# Reshaping a minibinder against a PadR family regulator

The target is a PadR family transcriptional regulator from Bacillota. The surface covered by the binder is largely helical, with glycines and a proline lying among tyrosines, and it is bordered by a loop rich in arginine and lysine. It thus offers accessible backbone, rings to pack against and a positively charged edge.

Target sequence: MENDFYYLTRTTRGDIIITSTTHDVIRGRKMKKEIKEGPLTETAFLILLAMYKPNHGYGVMQFVEEKTKGRVVFGPGTLYGAINNLAKKKWIEPCPVDPEERKKDYIITELGRAQVELEMNRLEEIYNIAIETVKGGAKDEKDI

Starting binder, 64 residues: MKKPVSEMSKKEREEDYRRLMEKFARDELTDEDVIRLAQHEPLFDAKYLLKEFDVEIEDYLESQ

Backbone model:
């Protein structure tokens, strides 16, 4: 993870992926690798968004409930299970904490931000397909 | 110590949960509160809550 840079690239097949550049200290040169993840769950995506600023468990639950106007509500156990998973993936990390507070703040990492942008692209493609199929482009002759 | 969540009526569980969530909002959960909050969760979810607050799973198991 030292000196990693994360950015989106388009492959020759047209896929959008995350590319990282890692400096190999032993070899003295940059190494590139491609990172491919499956779609994010709605919960994981929303939690990542809630952590663009330092935020703790209750604050994340509040953010998600408010932004979804009550549609998405989850309990603390589900929340911390998701936080544990995202932290293991290095998509979020703990912030330095005030030792007088029990709550722990987390913040999205650069890798986590790259994952959010990848998911935004996937959602946009899916939405455009849906719009084209349901409301646009289709011929007048019949529906399927 | 109050009775375990498993022994509460539906109304009692809803009120207990609401009270615990108010303490959670204020960052005022005690270890006992965390154990009770974990009792409202399925076991697999409970372990992550306990871990976050550094509460021993043995204390949770003894409360069951």
């Amino acid at each position: 993870m030292e000196n990693d840079f994360y950015y989106l690239t388009r492959t020759t097949r047209g896929d959008i992926i995350i590319t990282s550049t890692t400096h190999d200290v032993i070899r003295g040169r940059k190494m590139k690798k491609e990172i491919k993840e499956g779609p994010l769950t709605e919960t994981a995506f929303l939690i990542l968004l809630a952590m663009y600023k330092p935020n703790h468990g209750y604050g994340v639950m509040q953010f998600v409930e408010e932004k979804t106007k009550g549609r998405v509500v989850f309990g603390p156990g589900t929340l911390y299970g998701a936080i544990n998973n995202l932290a293991k993936k290095k998509w979020i990390e703990p912030c330095p904490v005030d030792p007088e507070e029990r709550k722990k703040d987390y913040i999205i990492t650069e890798l986590g931000r790259a994952q959010v942008e990848l998911e935004m692209n996937r959602l946009e493609e899916i939405y455009n397909i849906a719009i084209e199929t349901v409301k646009g482009g289709a011929k007048d002759e019949k529906d399927i | 110590m109050k009775k375990p969540v498993s022994e509460m009526s539906k109304k009692e569980r809803e009120e207990d949960y609401r009270r615990l969530m108010e303490k959670f909002a204020r960052d005022e959960l005690t270890d006992e509160d965390v154990i009770r909050l974990a009792q409202h969760e399925p076991l697999f979810d409970a372990k992550y809550l306990l871990k976050e607050f550094d509460v021993e799973i043995e204390d949770y198991l003894e409360s069951q």

The binder's first helix lies against target Tyr58, Met61 and Pro76, and its second also touches Pro76. Its third runs along target Gly77, Tyr80 and Asn84 toward the charged loop at Arg102 to Lys104. Every structure here is a computed model of the two proteins together, and every outcome is a prediction drawn from such models, not a measurement. Each mutant is built on the running best and compared with it.

## The target's helical face and its charged edge

The first mutant, p.Glu41Lys, is a far poorer predicted binder than the starting design. Binder Glu41, in the loop before the third helix, hydrogen bonds to the backbone of target Gly77. The lysine mutant cannot be placed reliably, but a likely explanation is that its amine cannot accept a hydrogen bond as a carboxylate does.

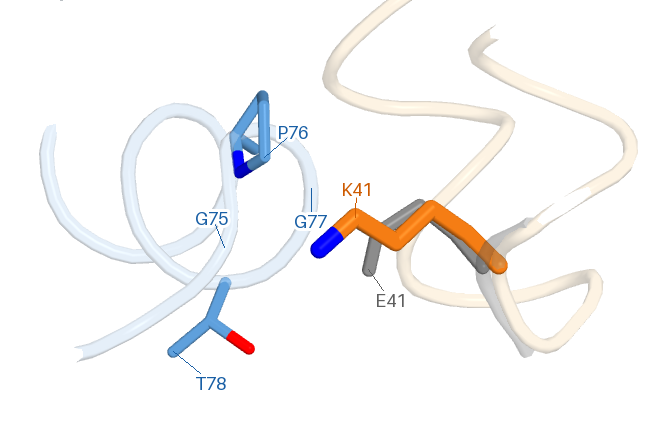
The change p.Glu41Lys is laid onto the earlier pose, with the old side chain gray, the new one orange and target Gly75 to Thr78 blue. Only one of the repeated predictions is pictured each time, with dashes for its possible hydrogen bonds; a bond that most other predictions lack is treated as absent in the text.

With p.Tyr48Phe in the third helix, predicted affinity is essentially unchanged. Either ring rests against target Tyr80, Gly81 and Asn84, so the hydroxyl appears dispensable. The running best keeps its tyrosine.

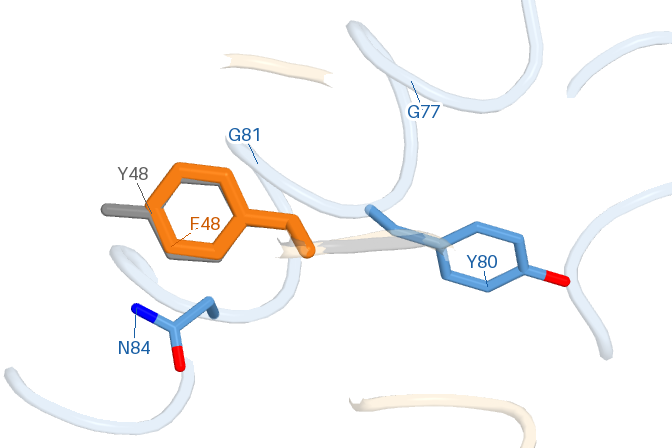
The change p.Tyr48Phe is shown with target Tyr80, Gly81 and Asn84.

Pairing p.Phe24Tyr with p.Ala25Leu in the first helix decreases predicted affinity. Binder Phe24 sits among target Gly57, Tyr58, Pro76 and Tyr80, while Ala25 touches Tyr58. A buried hydroxyl or a crowded leucine could be responsible, but the mutant's pose is uncertain and the two effects cannot be separated.

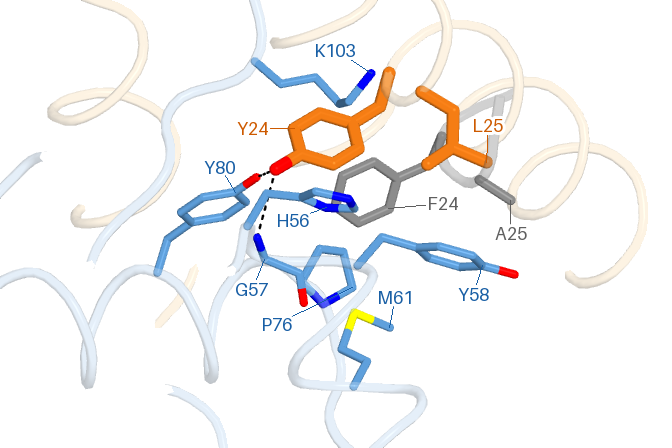
The changes p.Phe24Tyr and p.Ala25Leu appear near target Gly57, Tyr58, Pro76 and Tyr80.

The change p.Asp45Leu makes a much poorer predicted binder. From the third helix, Asp45 lies against target Gly77 and hydrogen bonds to Thr78. No dependable pose emerges for leucine, whose branched hydrocarbon probably suits this polar spot badly.

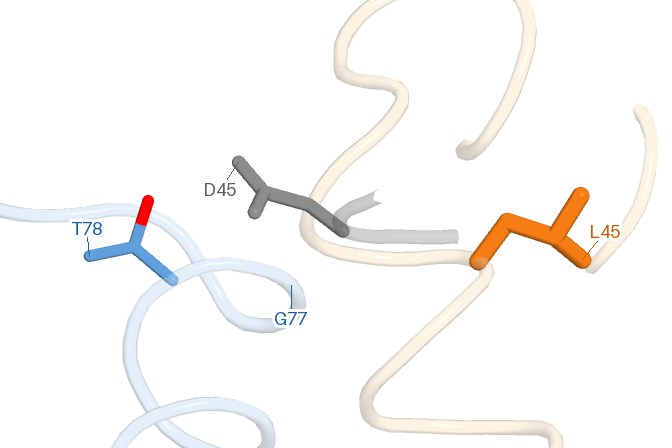
The change p.Asp45Leu is overlaid on the earlier pose beside target Gly77 and Thr78.

For p.Asp54Gly, just past the third helix, predicted affinity decreases. Binder Asp54 forms a salt bridge with target Lys104. Glycine removes the charge and may loosen the loop, although the modeled complex is too uncertain to show which matters.

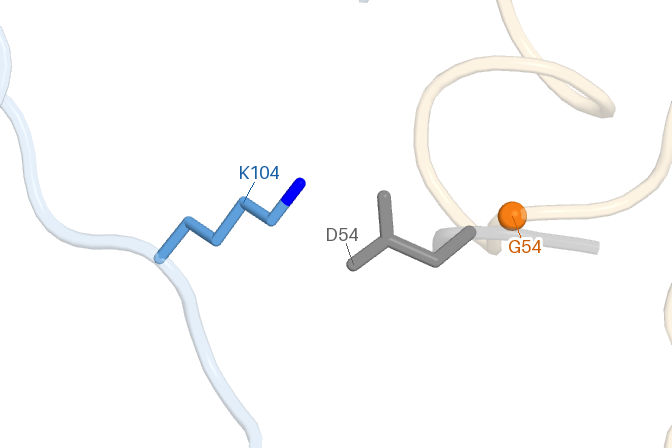
The change p.Asp54Gly is shown beside target Lys104.

## The first helix's pocket and the positions around it

The mutant p.Phe24Trp is a better predicted binder and becomes the running best. Tryptophan keeps the contacts with target Gly57, Tyr58, Pro76 and Tyr80, reaches Met61 and Leu79, and adds a hydrogen bond to Tyr80. Its larger ring, which carries an NH donor, seems to fill the pocket more completely. That apparently outweighs some losses nearby: binder Met21 leaves target Tyr58 and Met61, and binder Leu49 leaves Pro76.

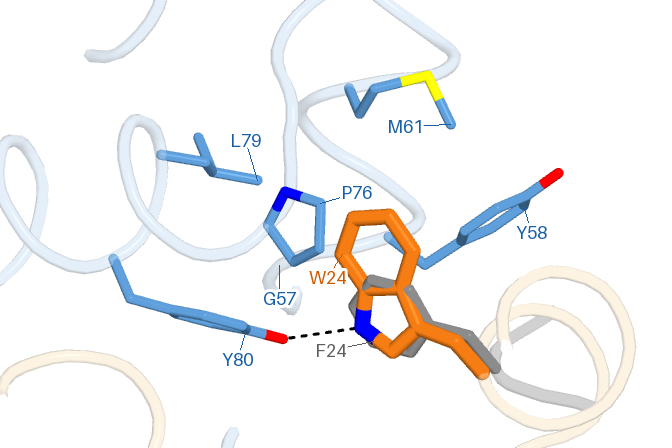
The change p.Phe24Trp appears among target Gly57, Tyr58, Met61, Pro76, Leu79 and Tyr80.

With p.Phe44Glu in the third helix, predicted affinity increases, and the change is carried forward. Neither side chain makes lasting contact with the target, so the contacts do not explain the gain.

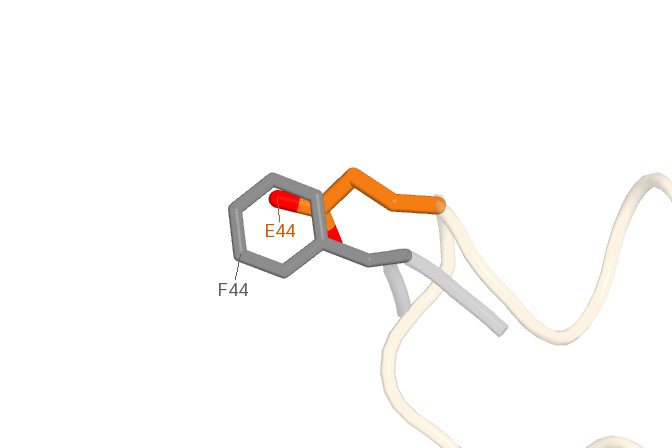
The change p.Phe44Glu is shown with no target residue near enough to draw.

Combining p.Met21Ile and p.Val34Gln gives a far poorer predicted binder. Met21, in the first helix, rests on target Pro76, while Val34, in the second, only grazes Arg102. The mutant has no trustworthy pose. A branched isoleucine or a polar glutamine might disturb the packing of the binder's own helices.

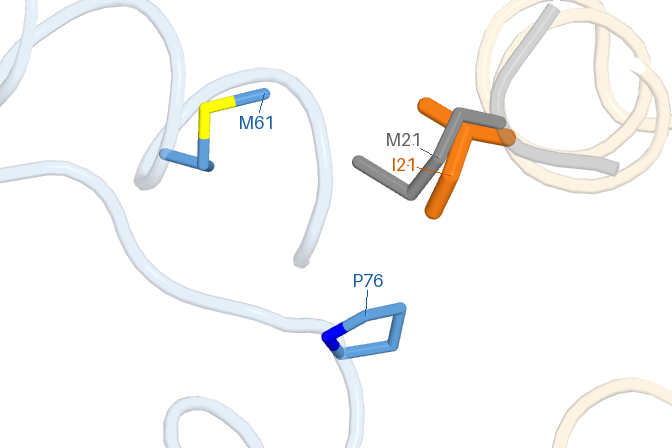
The change p.Met21Ile is shown with target Met61 and Pro76.

The third-helix change p.Glu52Met sharply decreases predicted affinity. Methionine retains the contact with target Tyr80 and the hydrogen bond from its own backbone to Lys104, and it newly touches Ile83. However, it no longer packs against Lys104 or Tyr106, and glutamate's hydrogen bond to Tyr106 is gone. The new nonpolar contact seems a poor exchange.

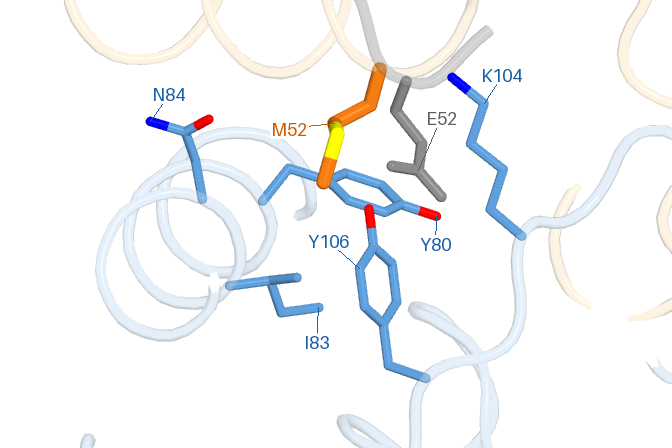
The change p.Glu52Met appears with target Tyr80, Ile83, Lys104 and Tyr106.

The loop changes p.Asp27Asn and p.Glu41Phe together yield a much poorer predicted binder. In the running best, Asp27 hydrogen bonds to the target backbone at Lys103, and Glu41 does so at Gly77. Both charges disappear, and a phenyl ring cannot replace glutamate's bond. The pose is unresolved, and either change could contribute.

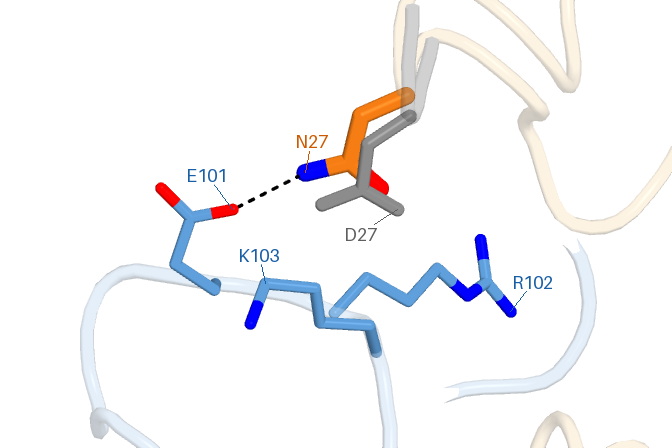
The change p.Asp27Asn is shown beside target Glu101, Arg102 and Lys103.

Predicted affinity decreases with p.Trp24Met. Of the target's pocket residues, methionine touches only Met61 and Tyr80, and the hydrogen bond is lost. Binder Met21 regains target Tyr58 and Met61, but two flexible chains apparently do not replace one broad ring.

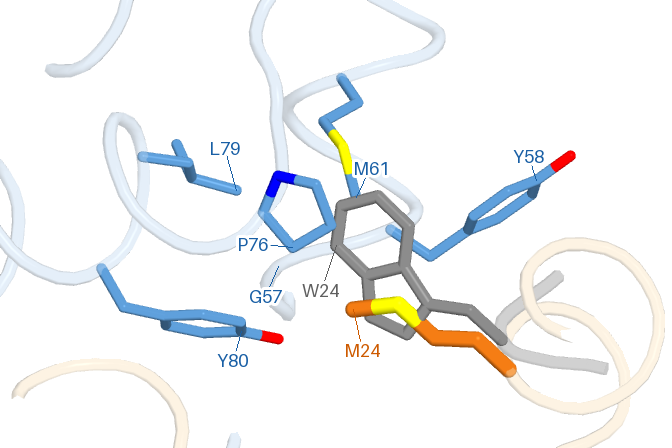
The change p.Trp24Met appears among target Tyr58, Met61, Pro76, Leu79 and Tyr80.

## Around target Tyr80 and the basic loop

The mutant carrying p.Ala25Gly and p.Phe53Tyr is a far better predicted binder, and both changes join the running best. Gly25 only brushes target Tyr58, where alanine makes firm contact. Tyr53, ending the third helix, keeps phenylalanine's packing against target Tyr80 and Arg102 and its backbone hydrogen bond to Arg102.

Elsewhere, binder Glu41 trades packing against target Gly77 for a hydrogen bond to the Thr78 backbone, and binder Leu49 returns to Pro76. The binder may be settling into a better position, but neither change can take the credit alone.

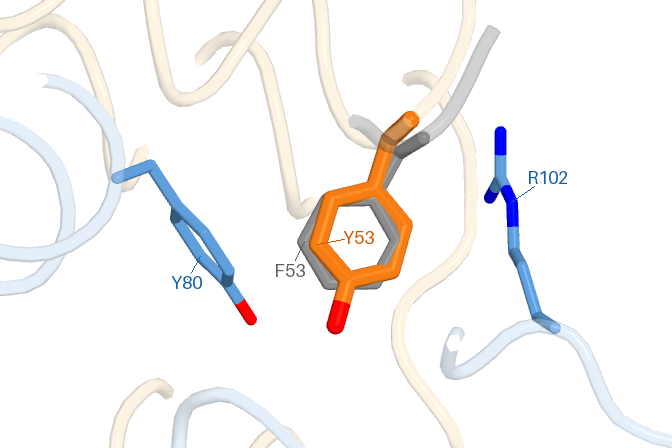
The change p.Phe53Tyr is shown with target Tyr80 and Arg102.

When p.Asp27Asn accompanies p.Tyr48Pro, predicted affinity decreases steeply. Binder Asn27 hydrogen bonds to target Glu101 instead of the backbone of Arg102 and Lys103. Pro48 fails to reach target Asn84, and proline tends to distort a helix. Binder Tyr17 and Leu49 also leave target Pro76, suggesting that the disturbance spreads.

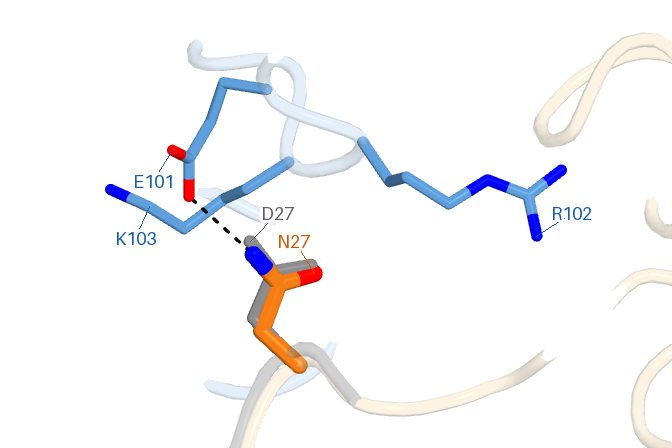
The change p.Asp27Asn appears next to target Glu101, Arg102 and Lys103.

Made on the current running best, p.Glu52Met gives a poorer predicted binder. This time methionine preserves the packing against target Tyr80, Lys104 and Tyr106, and the only contact lost is the hydrogen bond to Tyr106. Both methionine mutants lack that bond, which points to the value of the carboxylate.

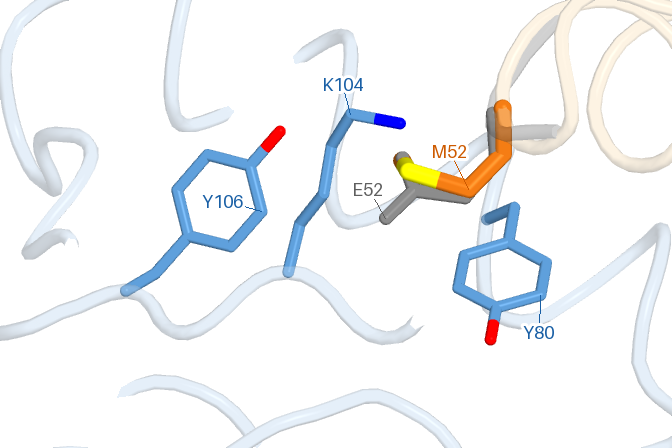
The change p.Glu52Met is shown among target Tyr80, Lys104 and Tyr106.

Together, p.Thr30Ser and p.Tyr53Phe decrease predicted affinity. Binder loop position 30 hardly reaches target Arg102 with either side chain, and position 53 keeps its contacts, but Glu41 loses its bond to the target's Thr78 backbone. This hints that Tyr53 helps indirectly, though the accompanying serine leaves the question open.

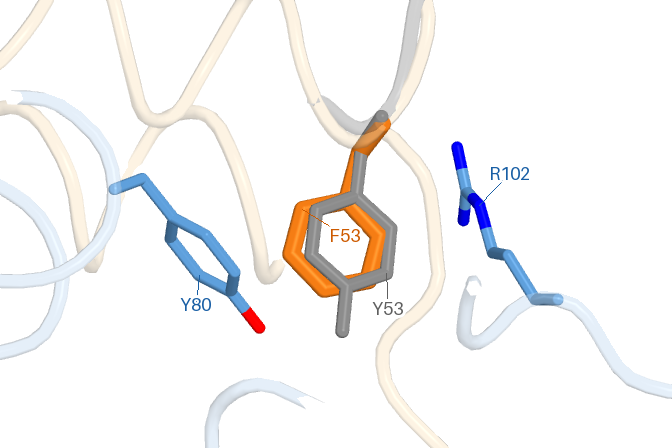
The change p.Tyr53Phe appears beside target Tyr80 and Arg102.

## The target's stretch from Gly75 to Thr78

The second-helix mutant p.Leu37Val is a far poorer predicted binder. Valine still touches target Pro76, yet binder Glu41 loses its bond to the Thr78 backbone while binder Asp45 gains one to Thr78. The shorter side chain, less suited to a helix, may shift the local packing, but the contacts only partly explain so large an effect.

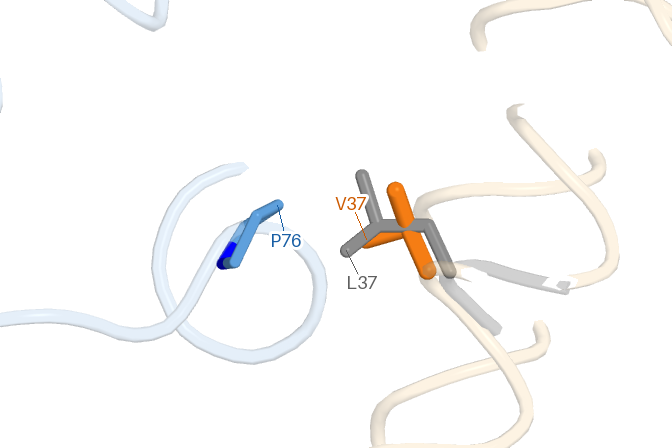
The change p.Leu37Val is shown against target Pro76.

With p.Glu41Thr and p.Ala46Tyr, predicted affinity decreases greatly. In the running best, Glu41 lies against target Gly75 and Pro76 and hydrogen bonds to the Gly77 and Thr78 backbone and the Thr78 side chain. Ala46, in the third helix, just skims Gly77. Threonine may be too short and tyrosine too bulky, though the mutant cannot be positioned with confidence.

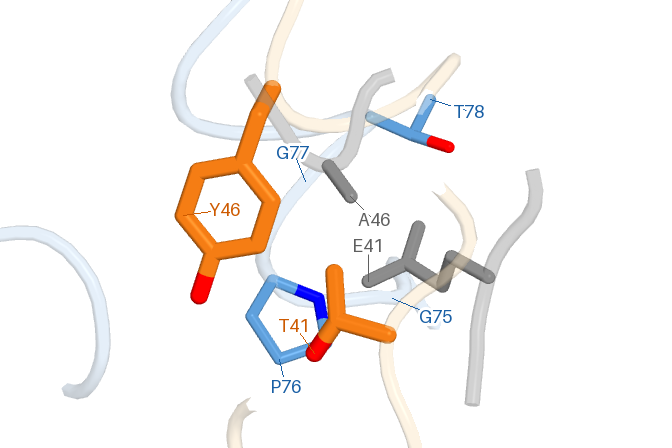
The changes p.Glu41Thr and p.Ala46Tyr are laid onto the earlier pose beside target Gly75 to Thr78.

The pair p.Glu41Thr and p.Leu49Thr produces a much poorer predicted binder. Thr41 scarcely reaches target Gly77 and makes none of glutamate's hydrogen bonds. Thr49, in the third helix, only grazes target Pro76 and Tyr80, which leucine covers. Binder Tyr53 gains a hydrogen bond to Tyr80, but Tyr17 leaves Pro76. Both shortened side chains plausibly contribute to the loss.

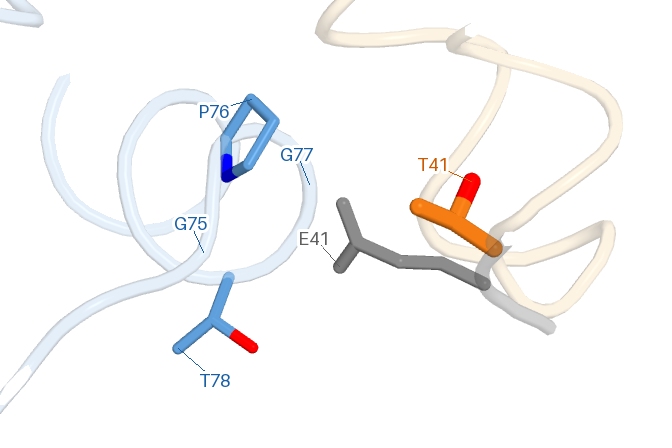
The change p.Glu41Thr appears with target Gly75, Pro76, Gly77 and Thr78.

## The interface as a whole

The overall best design carries p.Phe24Trp, p.Ala25Gly, p.Phe44Glu and p.Phe53Tyr. It is a far better predicted binder than the starting design, and its interface is modeled with confidence.

Final sequence: MKKPVSEMSKKEREEDYRRLMEKWGRDELTDEDVIRLAQHEPLEDAKYLLKEYDVEIEDYLESQ

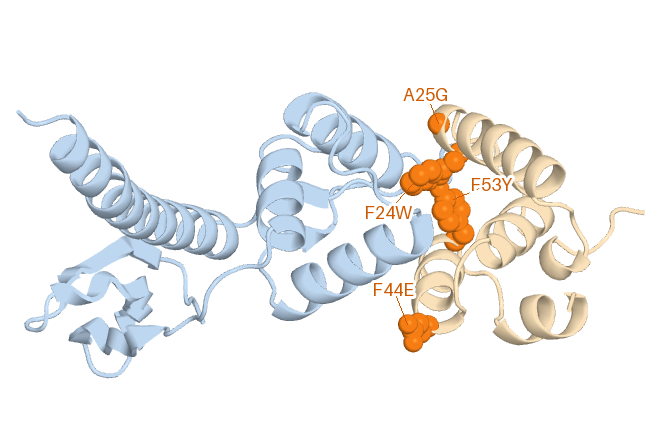
The final complex shows the target in pale blue and the binder in pale orange, with side chains that differ from the start as orange spheres.

The predictions favor a broad aromatic side chain at binder position 24, where tryptophan fills the pocket lined by target Tyr58, Met61, Leu79 and Tyr80. They also favor leucine over valine at 37, against target Pro76. Leu49 and a ring at 48 extend the nonpolar contact, with tyrosine and phenylalanine about equal at 48. Gly25 and Tyr53 are favored as a pair, and Glu44 is favored despite having no steady contact.

Around this packing, the predictions favor well-placed acidic side chains: Glu41 at the target's Gly77 and Thr78 backbone, Asp45 beside Thr78, Glu52 at Tyr106 and Asp54 at Lys104. Binder Asp27 and Asp31 engage the rest of the basic loop, though neither is tested alone. The changes to avoid, on these predictions, are those that remove the carboxylates at 41, 45, 52 or 54, shrink the side chains at 24 or 37 or, probably, put proline in the third helix.